Changing a minibinder against a phage T5 putative endonuclease

The target is a putative endonuclease from Escherichia phage T5, or possibly one domain of it: MGKKITKQDRESQISNICNDKNLSFVGWIGEYTNIKSTLTLKCNKCYYTWSPRLDNFLRITAQKCPACAGKARWTKEEREEQIKSKCAEKGYNFLSWSSTYINKDSKIILKCLKDGCIWDVSIHHFINHDTGCPDCASGGFNPNIPATFYIQKLTYQGTHFLKFGITGKDVLERMRQQSNKSLCEHSVIFSHTFSYGSMARGLEKVVKDSVNTGVLDKRILPDGYTETCHYSELETILSLTNSFIQENIR

The starting minibinder, 65 residues long: MEYERIPKSEVDNFEVIGAKARQRGGITTFLLILEDGRAILVPTRRGREKFYLYSLEDAEEVFNQ

Folding the sequences together gives this model.
């Protein structure tokens, strides 16, 4: 009556870890025989593949993608595989390198198979910021073209609040639109335009996760009440914004 | 120099085997190299694309101006 861990038991264990860590189990190198067998993993975030021994991977400190941790050097061929994998997922065609491959800032030329749009983009923006076809707009906000992150000062019954948000439109026109049914006075006190709407969306998420939001009732500010906060948060938001911009200067 | 402006929908009728890009003055222009020995120039301004079918030689001359 021995306790024997089957290949199937190990594969279930691996799948659970992969689901938790946003990884995919590709398979074994050779056959599974014991905890020293080598498995191939793929990162679902950056598409990097690596092949650790199972005993190493089972350590919680070794379950992080090495490329996301900055511990991998990419070859041009690995980058092409990464790009093609994401293109297949998104319905794009990889046409060519726009410039000589050097690093994550090197640019590629893509074609959208849905609408035929052709654009160039850096690997960093395509892979890490999840940018896509500029012409595949969805809803009112297009993450694939330039967009602006803004902060408005709101005054309601003598009290000051902040409204932050993103827009692909002129920021003053967006403010006028939001003012139409608002009980607040509005003024734009900050704006920054990013080359890609997904970057503006990323900053908005960081800010929203960092401050107490929704401090005004919908009846006070029907359009955008969920992204309101107290005026005292301004320095925090500006600090987060400046840090985000410096990290993503491209 | 002879060219034909083609609609975006006709670009899919061609097999693209290579591409180059050049940015100048806020305009990105793509040169699409076709399997049949011709090329398509794609000047793009503020997300608006136009497609011009040339011989490869003529397209490269315009592209490199």

All structures and outcomes here come from computer predictions rather than measurements.

1. Q: The starting design, our first template, has no reliably modelled position on the target, so its A21 has no contacts to describe. What does A21->R do in the binder's first strand?
A: Predicted affinity decreases. The binder still cannot be placed with confidence, so contacts offer no explanation, and the template stays.

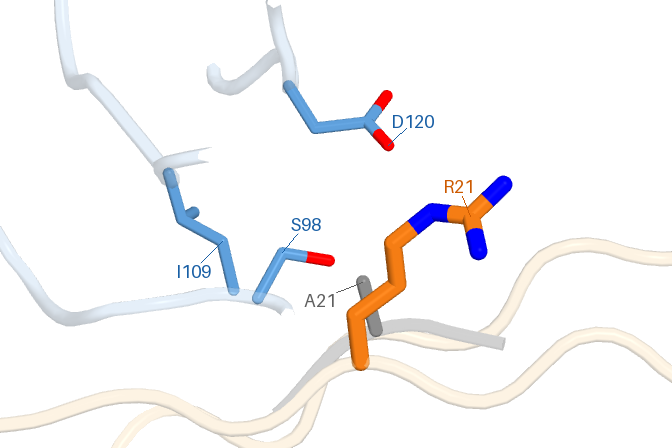
A21->R is shown with the old side chain in gray, the new one in orange, and target residues S98, I109 and D120 in blue. Dashes in these pictures mark polar contacts in a single prediction; the text goes by what most predictions agree on, which may be fewer bonds.

2. Q: S9, in the binder's first helix, likewise has no dependable contacts. What comes of S9->L?
A: A predicted gain, and this becomes the template. The binder now takes a defined position, with L9 against target D115. Leucine offers more nonpolar surface than serine and favors helices, and either property may help.

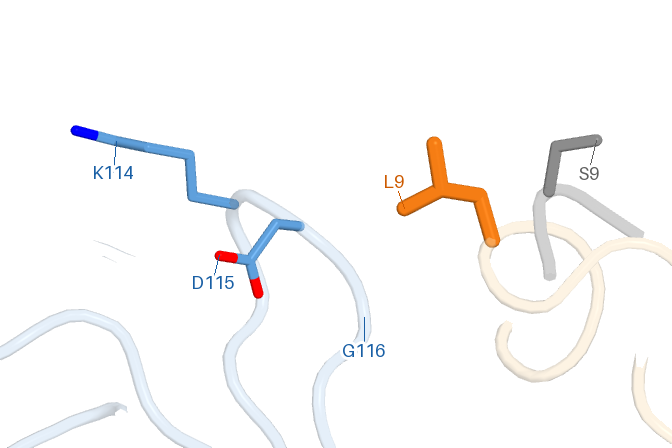
S9->L is shown with target K114, D115 and G116.

3. Q: Binder F30, in the second strand, lies against target I109, I118, W119 and D120. Binder R45, in the third, grazes target C117, I118 and W119, while Q23, in the first, has no lasting contact. How does Q23->K + F30->Y + R45->A fare?
A: It brings a predicted loss and is dropped. The binder's placement becomes uncertain again, and the effects of the three changes cannot be separated.

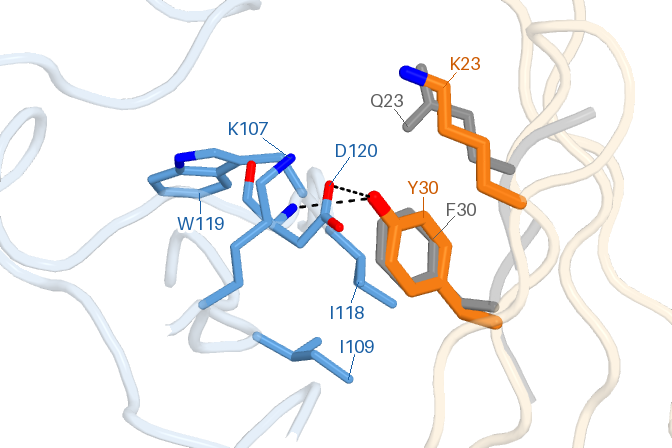
F30->Y + Q23->K is shown with target K107, I109, I118, W119 and D120.

4. Q: Binder A19, in the first strand, makes a backbone hydrogen bond to target S96, while F30 and R45 meet the target around I118. What about A19->G + F30->Y + R45->A?
A: Predicted affinity decreases, so the template stands. G19 keeps the backbone bond, and Y30 adds hydrogen bonding to target D120, but A45 and L9 lose touch with the target. Binder L32 reaches target I109, and binder E49 bonds to the target's I118 backbone while approaching its like-charged D135. A more flexible strand or the missing arginine may outweigh the new bonds.

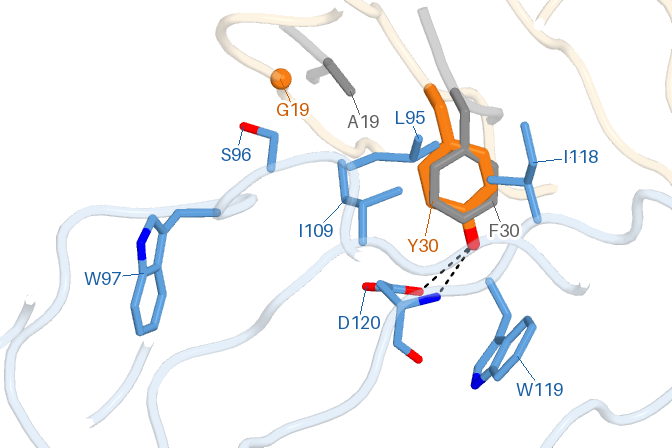
F30->Y + A19->G is shown with target S96, I109, I118, W119 and D120.

5. Q: Binder V16, in a loop, brushes target L95. Neither N13 in the first helix nor R48 in the fourth strand holds a contact. What follows from N13->D + V16->I + R48->K?
A: Predicted affinity increases slightly, and all three changes enter the template. I16 rests against target L95, while D13 and K48 stay off the interface. Binder K8 gains a salt bridge to target D135, and binder E49 meets target C117 and bonds to the I118 backbone. Binder L9 and F51 let go of target D115 and I118, respectively. Isoleucine's extra carbon plausibly improves the nonpolar fit, though its effect is not isolated.

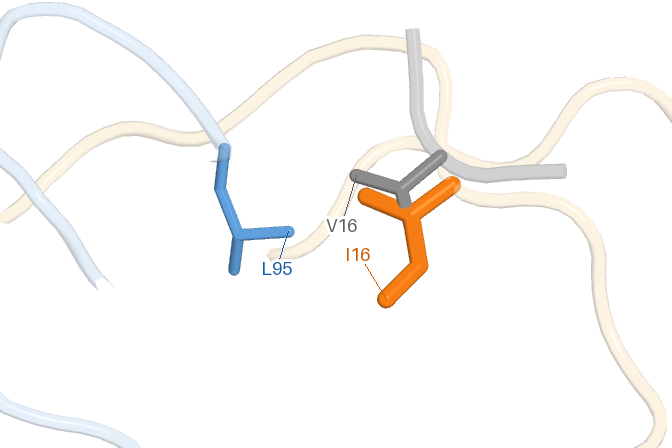
V16->I is shown with target L95.

6. Q: Binder A19 bonds to target S96 and now sits against I109, while the binder's second-strand L32 leans on target I118. What happens with A19->V + L32->F?
A: The predicted loss is large, and the pair is discarded. No dependable binding position remains. Both side chains grow, so crowding at either site is a reasonable guess.

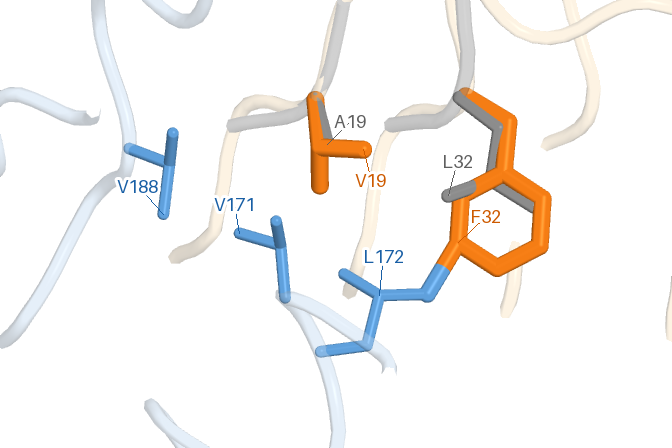
A19->V + L32->F is shown with target V171, L172 and V188, the old binder overlaid on the new pose.

7. Q: Binder K8, in the first helix, bonds to the target's D115 backbone, touches G116 and pairs with D135. Binder T28, in the second strand, skims target D120. What is the effect of K8->N + T28->L?
A: Predicted affinity decreases, and neither change is kept. N8 hydrogen-bonds to target K111 instead, and L28 still only skims D120. Binder V11 and D12 settle against target K111, with D12 also bonding to target N93, while A19 and A21 lose their contacts. Short, neutral asparagine cannot replace lysine's salt bridge, which may let the binder shift.

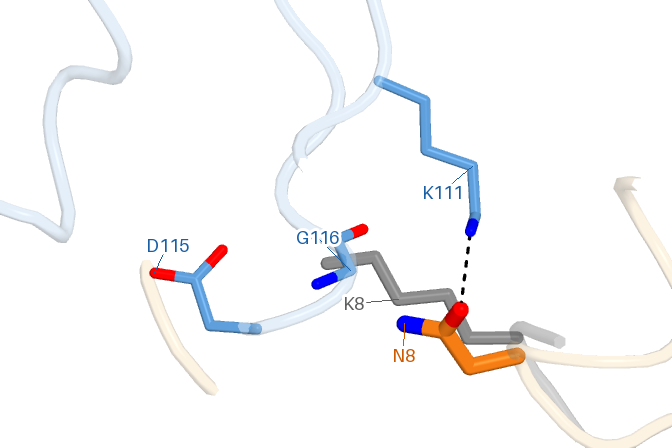
K8->N is shown with target K111, D115 and G116, the old binder overlaid on the new pose.

8. Q: Binder F14 is a loop residue with no regular target partner, whereas A19 meets target S96 and I109, and F30 covers I109 and I118 through D120. How does F14->Y + A19->G + F30->Y compare?
A: Predicted affinity decreases sharply, leaving the template in place. The binder has no clear position. Glycine removes alanine's methyl group and can loosen a strand, which would fit round 4 too, but both rounds also carry F30->Y.

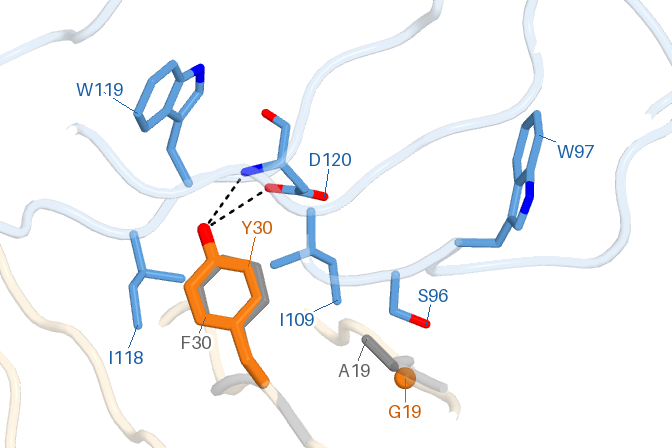
F30->Y + A19->G is shown in an overlay with target S96, I109, I118, W119 and D120.

9. Q: Binder D12, in the first helix, forms a salt bridge with target K111, and binder L32 contacts target I118. What does D12->W + L32->M do?
A: It produces a large predicted loss and is set aside. The modelled placement is unreliable. Tryptophan replaces a charge pair with bulk, and methionine is more flexible than leucine, so either could be responsible.

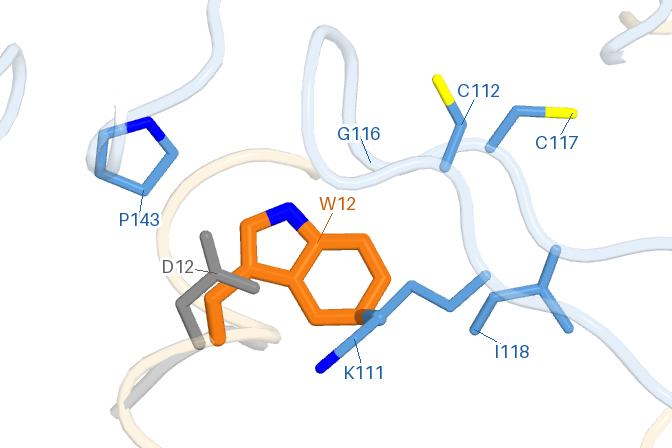
D12->W is shown in an overlay with target K111, C112, G116, C117 and I118.

10. Q: The binder's F30 ring lies across target I109, I118, W119 and D120. What does F30->Y do alone?
A: Predicted affinity is about unchanged, and the template keeps F30. Tyrosine preserves the ring contacts and hydrogen-bonds to the backbone and side chain of target D120, while binder E49 slips off target C117. The new bonds may only repay the cost of taking a hydroxyl out of water. This points suspicion toward the accompanying changes in rounds 3, 4 and 8.

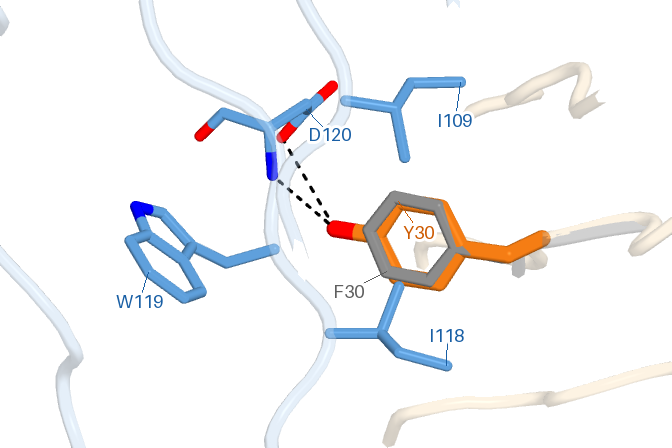
F30->Y is shown with target I109, I118, W119 and D120.

11. Q: Binder A19 and F30 both touch target I109, with A19 also bonding to target S96 and F30 spanning I118 through D120. Where does A19->L + F30->K lead?
A: To a large predicted loss, so the template is retained. The binder no longer docks convincingly. Leucine may be too big for position 19, and lysine brings a charge to a largely nonpolar patch, despite the nearby target D120.

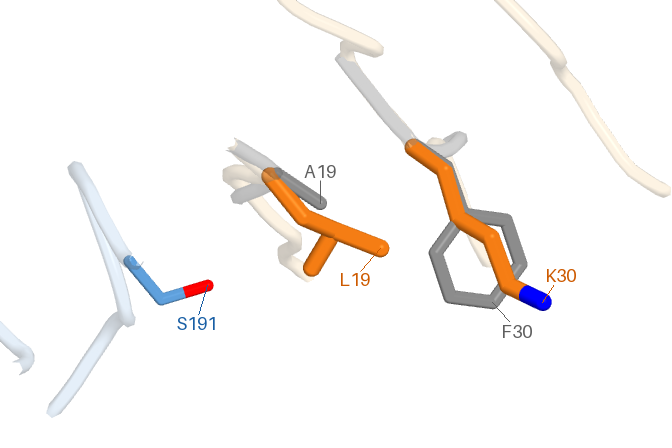
A19->L + F30->K is shown with target S191, the old binder overlaid on the new pose.

12. Q: The binder's G18 in the first strand, G25 in a loop and V62 in the second helix make no consistent target contacts. What about G18->K + G25->K + V62->I?
A: Predicted affinity holds roughly level, and the changes are not adopted. K18 lightly brushes target L95 and S96, while K25 and I62 stay clear. Binder K8 gains contact with target C117 and loses its bond to the D115 backbone. The changed positions probably lie too far toward the margins to matter much.

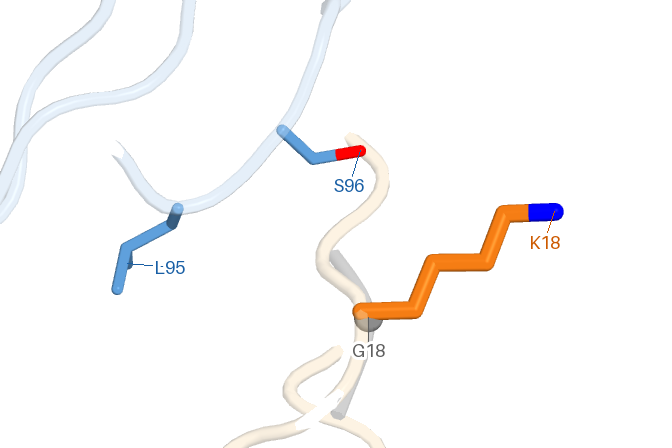
G18->K is shown with target L95 and S96.

13. Q: Binder V11, in the first helix, just reaches target K111, and the binder's loop residue G47 just reaches target D135. F30 occupies the target patch around I109 and I118. How does V11->W + F30->I + G47->Y turn out?
A: Predicted affinity decreases steeply, and the template stays. No trustworthy arrangement emerges. Isoleucine lacks the flat face shared by phenylalanine and tyrosine, though the big new rings at 11 and 47 could also disrupt the fit.

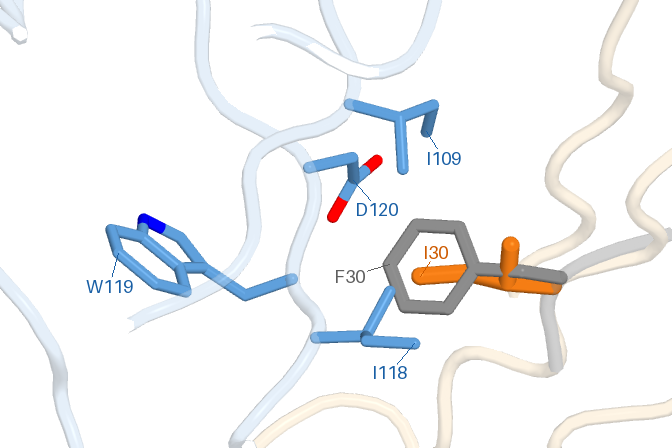
F30->I is shown in an overlay with target I109, I118, W119 and D120.

14. Q: Binder K8 engages target D115, G116 and D135, and binder A21 rests on target I109. What results from K8->Q + A21->R?
A: A large predicted loss, and neither is carried forward. The binder's position is unresolved. Losing the positive charge at 8 would fit round 7, but the arginine at 21 may contribute as well.

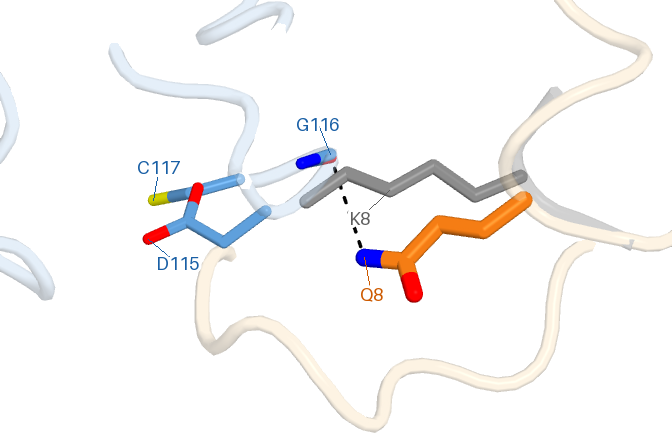
K8->Q is shown in an overlay with target D115, G116 and C117.

15. Q: Binder K8 and A21 start with those same contacts, and K20, in the first strand, grazes target I109. What happens with K8->R + K20->L + A21->R?
A: There is little predicted difference, so the template remains. R8 keeps the bond to target D115 and the bridge to D135 while lying along D115 through C117. L20 still grazes I109, and R21 forms a salt bridge with target D120 but nears the positive K107. Binder L9, I16 and E49 add contacts with target D115, K111 and I118, respectively. Arginine can thus be accommodated at 21, which suggests that the missing charge at 8 matters in round 14.

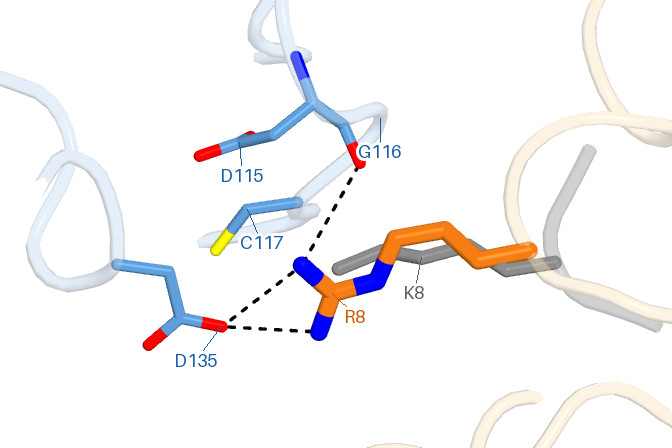
K8->R is shown with target D115, G116, C117 and D135.

16. Q: Binder K8 pairs with target D135, while A19 and A21 both meet target I109. How does K8->W + A19->I + A21->V fare?
A: Predicted affinity decreases greatly, and the set is dropped. The binder cannot be located with confidence. Removing the charge at 8 and enlarging residue 19 both echo earlier losses, although neither is tested alone.

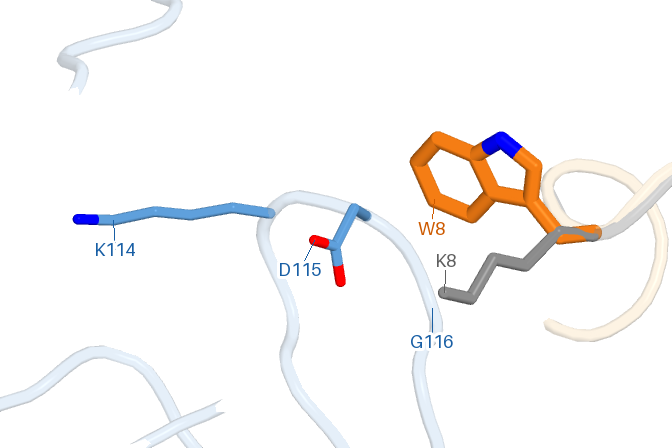
K8->W is shown in an overlay with target K114, D115 and G116.

17. Q: Binder E49, in the fourth strand, touches target C117, bonds to the I118 backbone and sits near the negative D135. Binder F30 covers target I109 and I118 through D120. What does F30->Y + E49->Q do?
A: Predicted affinity increases, making this the template. Y30 keeps the ring contacts and bonds to target D120. Q49 gives up the C117 contact but retains the backbone bond, without putting a negative charge beside D135. Since F30->Y alone is neutral, the gain points to E49->Q, at least alongside tyrosine, probably through relief of charge repulsion.

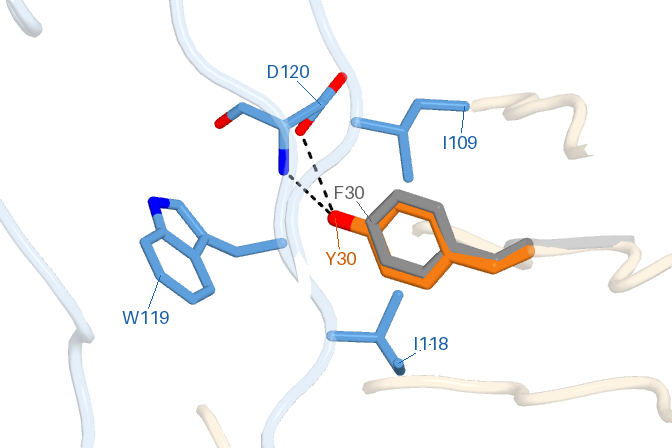
F30->Y is shown with target I109, I118, W119 and D120.

The best design overall comes from round 17 and carries S9->L + N13->D + V16->I + F30->Y + R48->K + E49->Q. It shows a large predicted gain over the start, with moderate confidence in its modelled interface.

Its sequence is: MEYERIPKLEVDDFEIIGAKARQRGGITTYLLILEDGRAILVPTRRGKQKFYLYSLEDAEEVFNQ

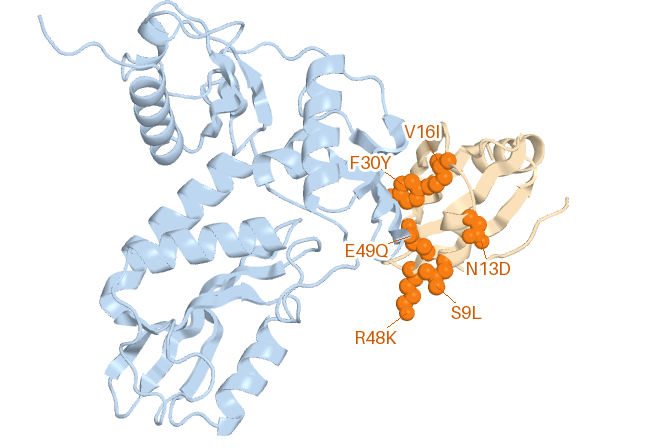
The whole final complex shows the target in pale blue, the binder in pale orange, and side chains that differ from the start as orange spheres.

What does this target want from a binder? The predictions favor nonpolar cover for its strand residues L95, I109 and I118. An aromatic ring at binder position 30 spans target I109 and I118 through D120, with phenylalanine and tyrosine about equal. Around it, binder I16 meets target L95, L32 meets I118, and A21 meets I109. Alanine looks best at binder position 19, where it fits against target L95 and I109 while the backbone bonds to S96.

Around that patch, the predictions favor matched charges: a long, positive lysine or arginine at binder position 8 for target D135, an acid at 12 for target K111, and a neutral glutamine at 49 for the target's I118 backbone. Leucine at binder position 9 gives a predicted gain by itself, although its direct contact does not persist.

They disfavor a negative charge at binder position 49. Other things to avoid, less certainly because each appears only alongside other changes, are an uncharged residue at 8, glycine or a bulky side chain at 19, a nonaromatic residue at 30, and the replacements tried for the binder's D12, L32 and R45.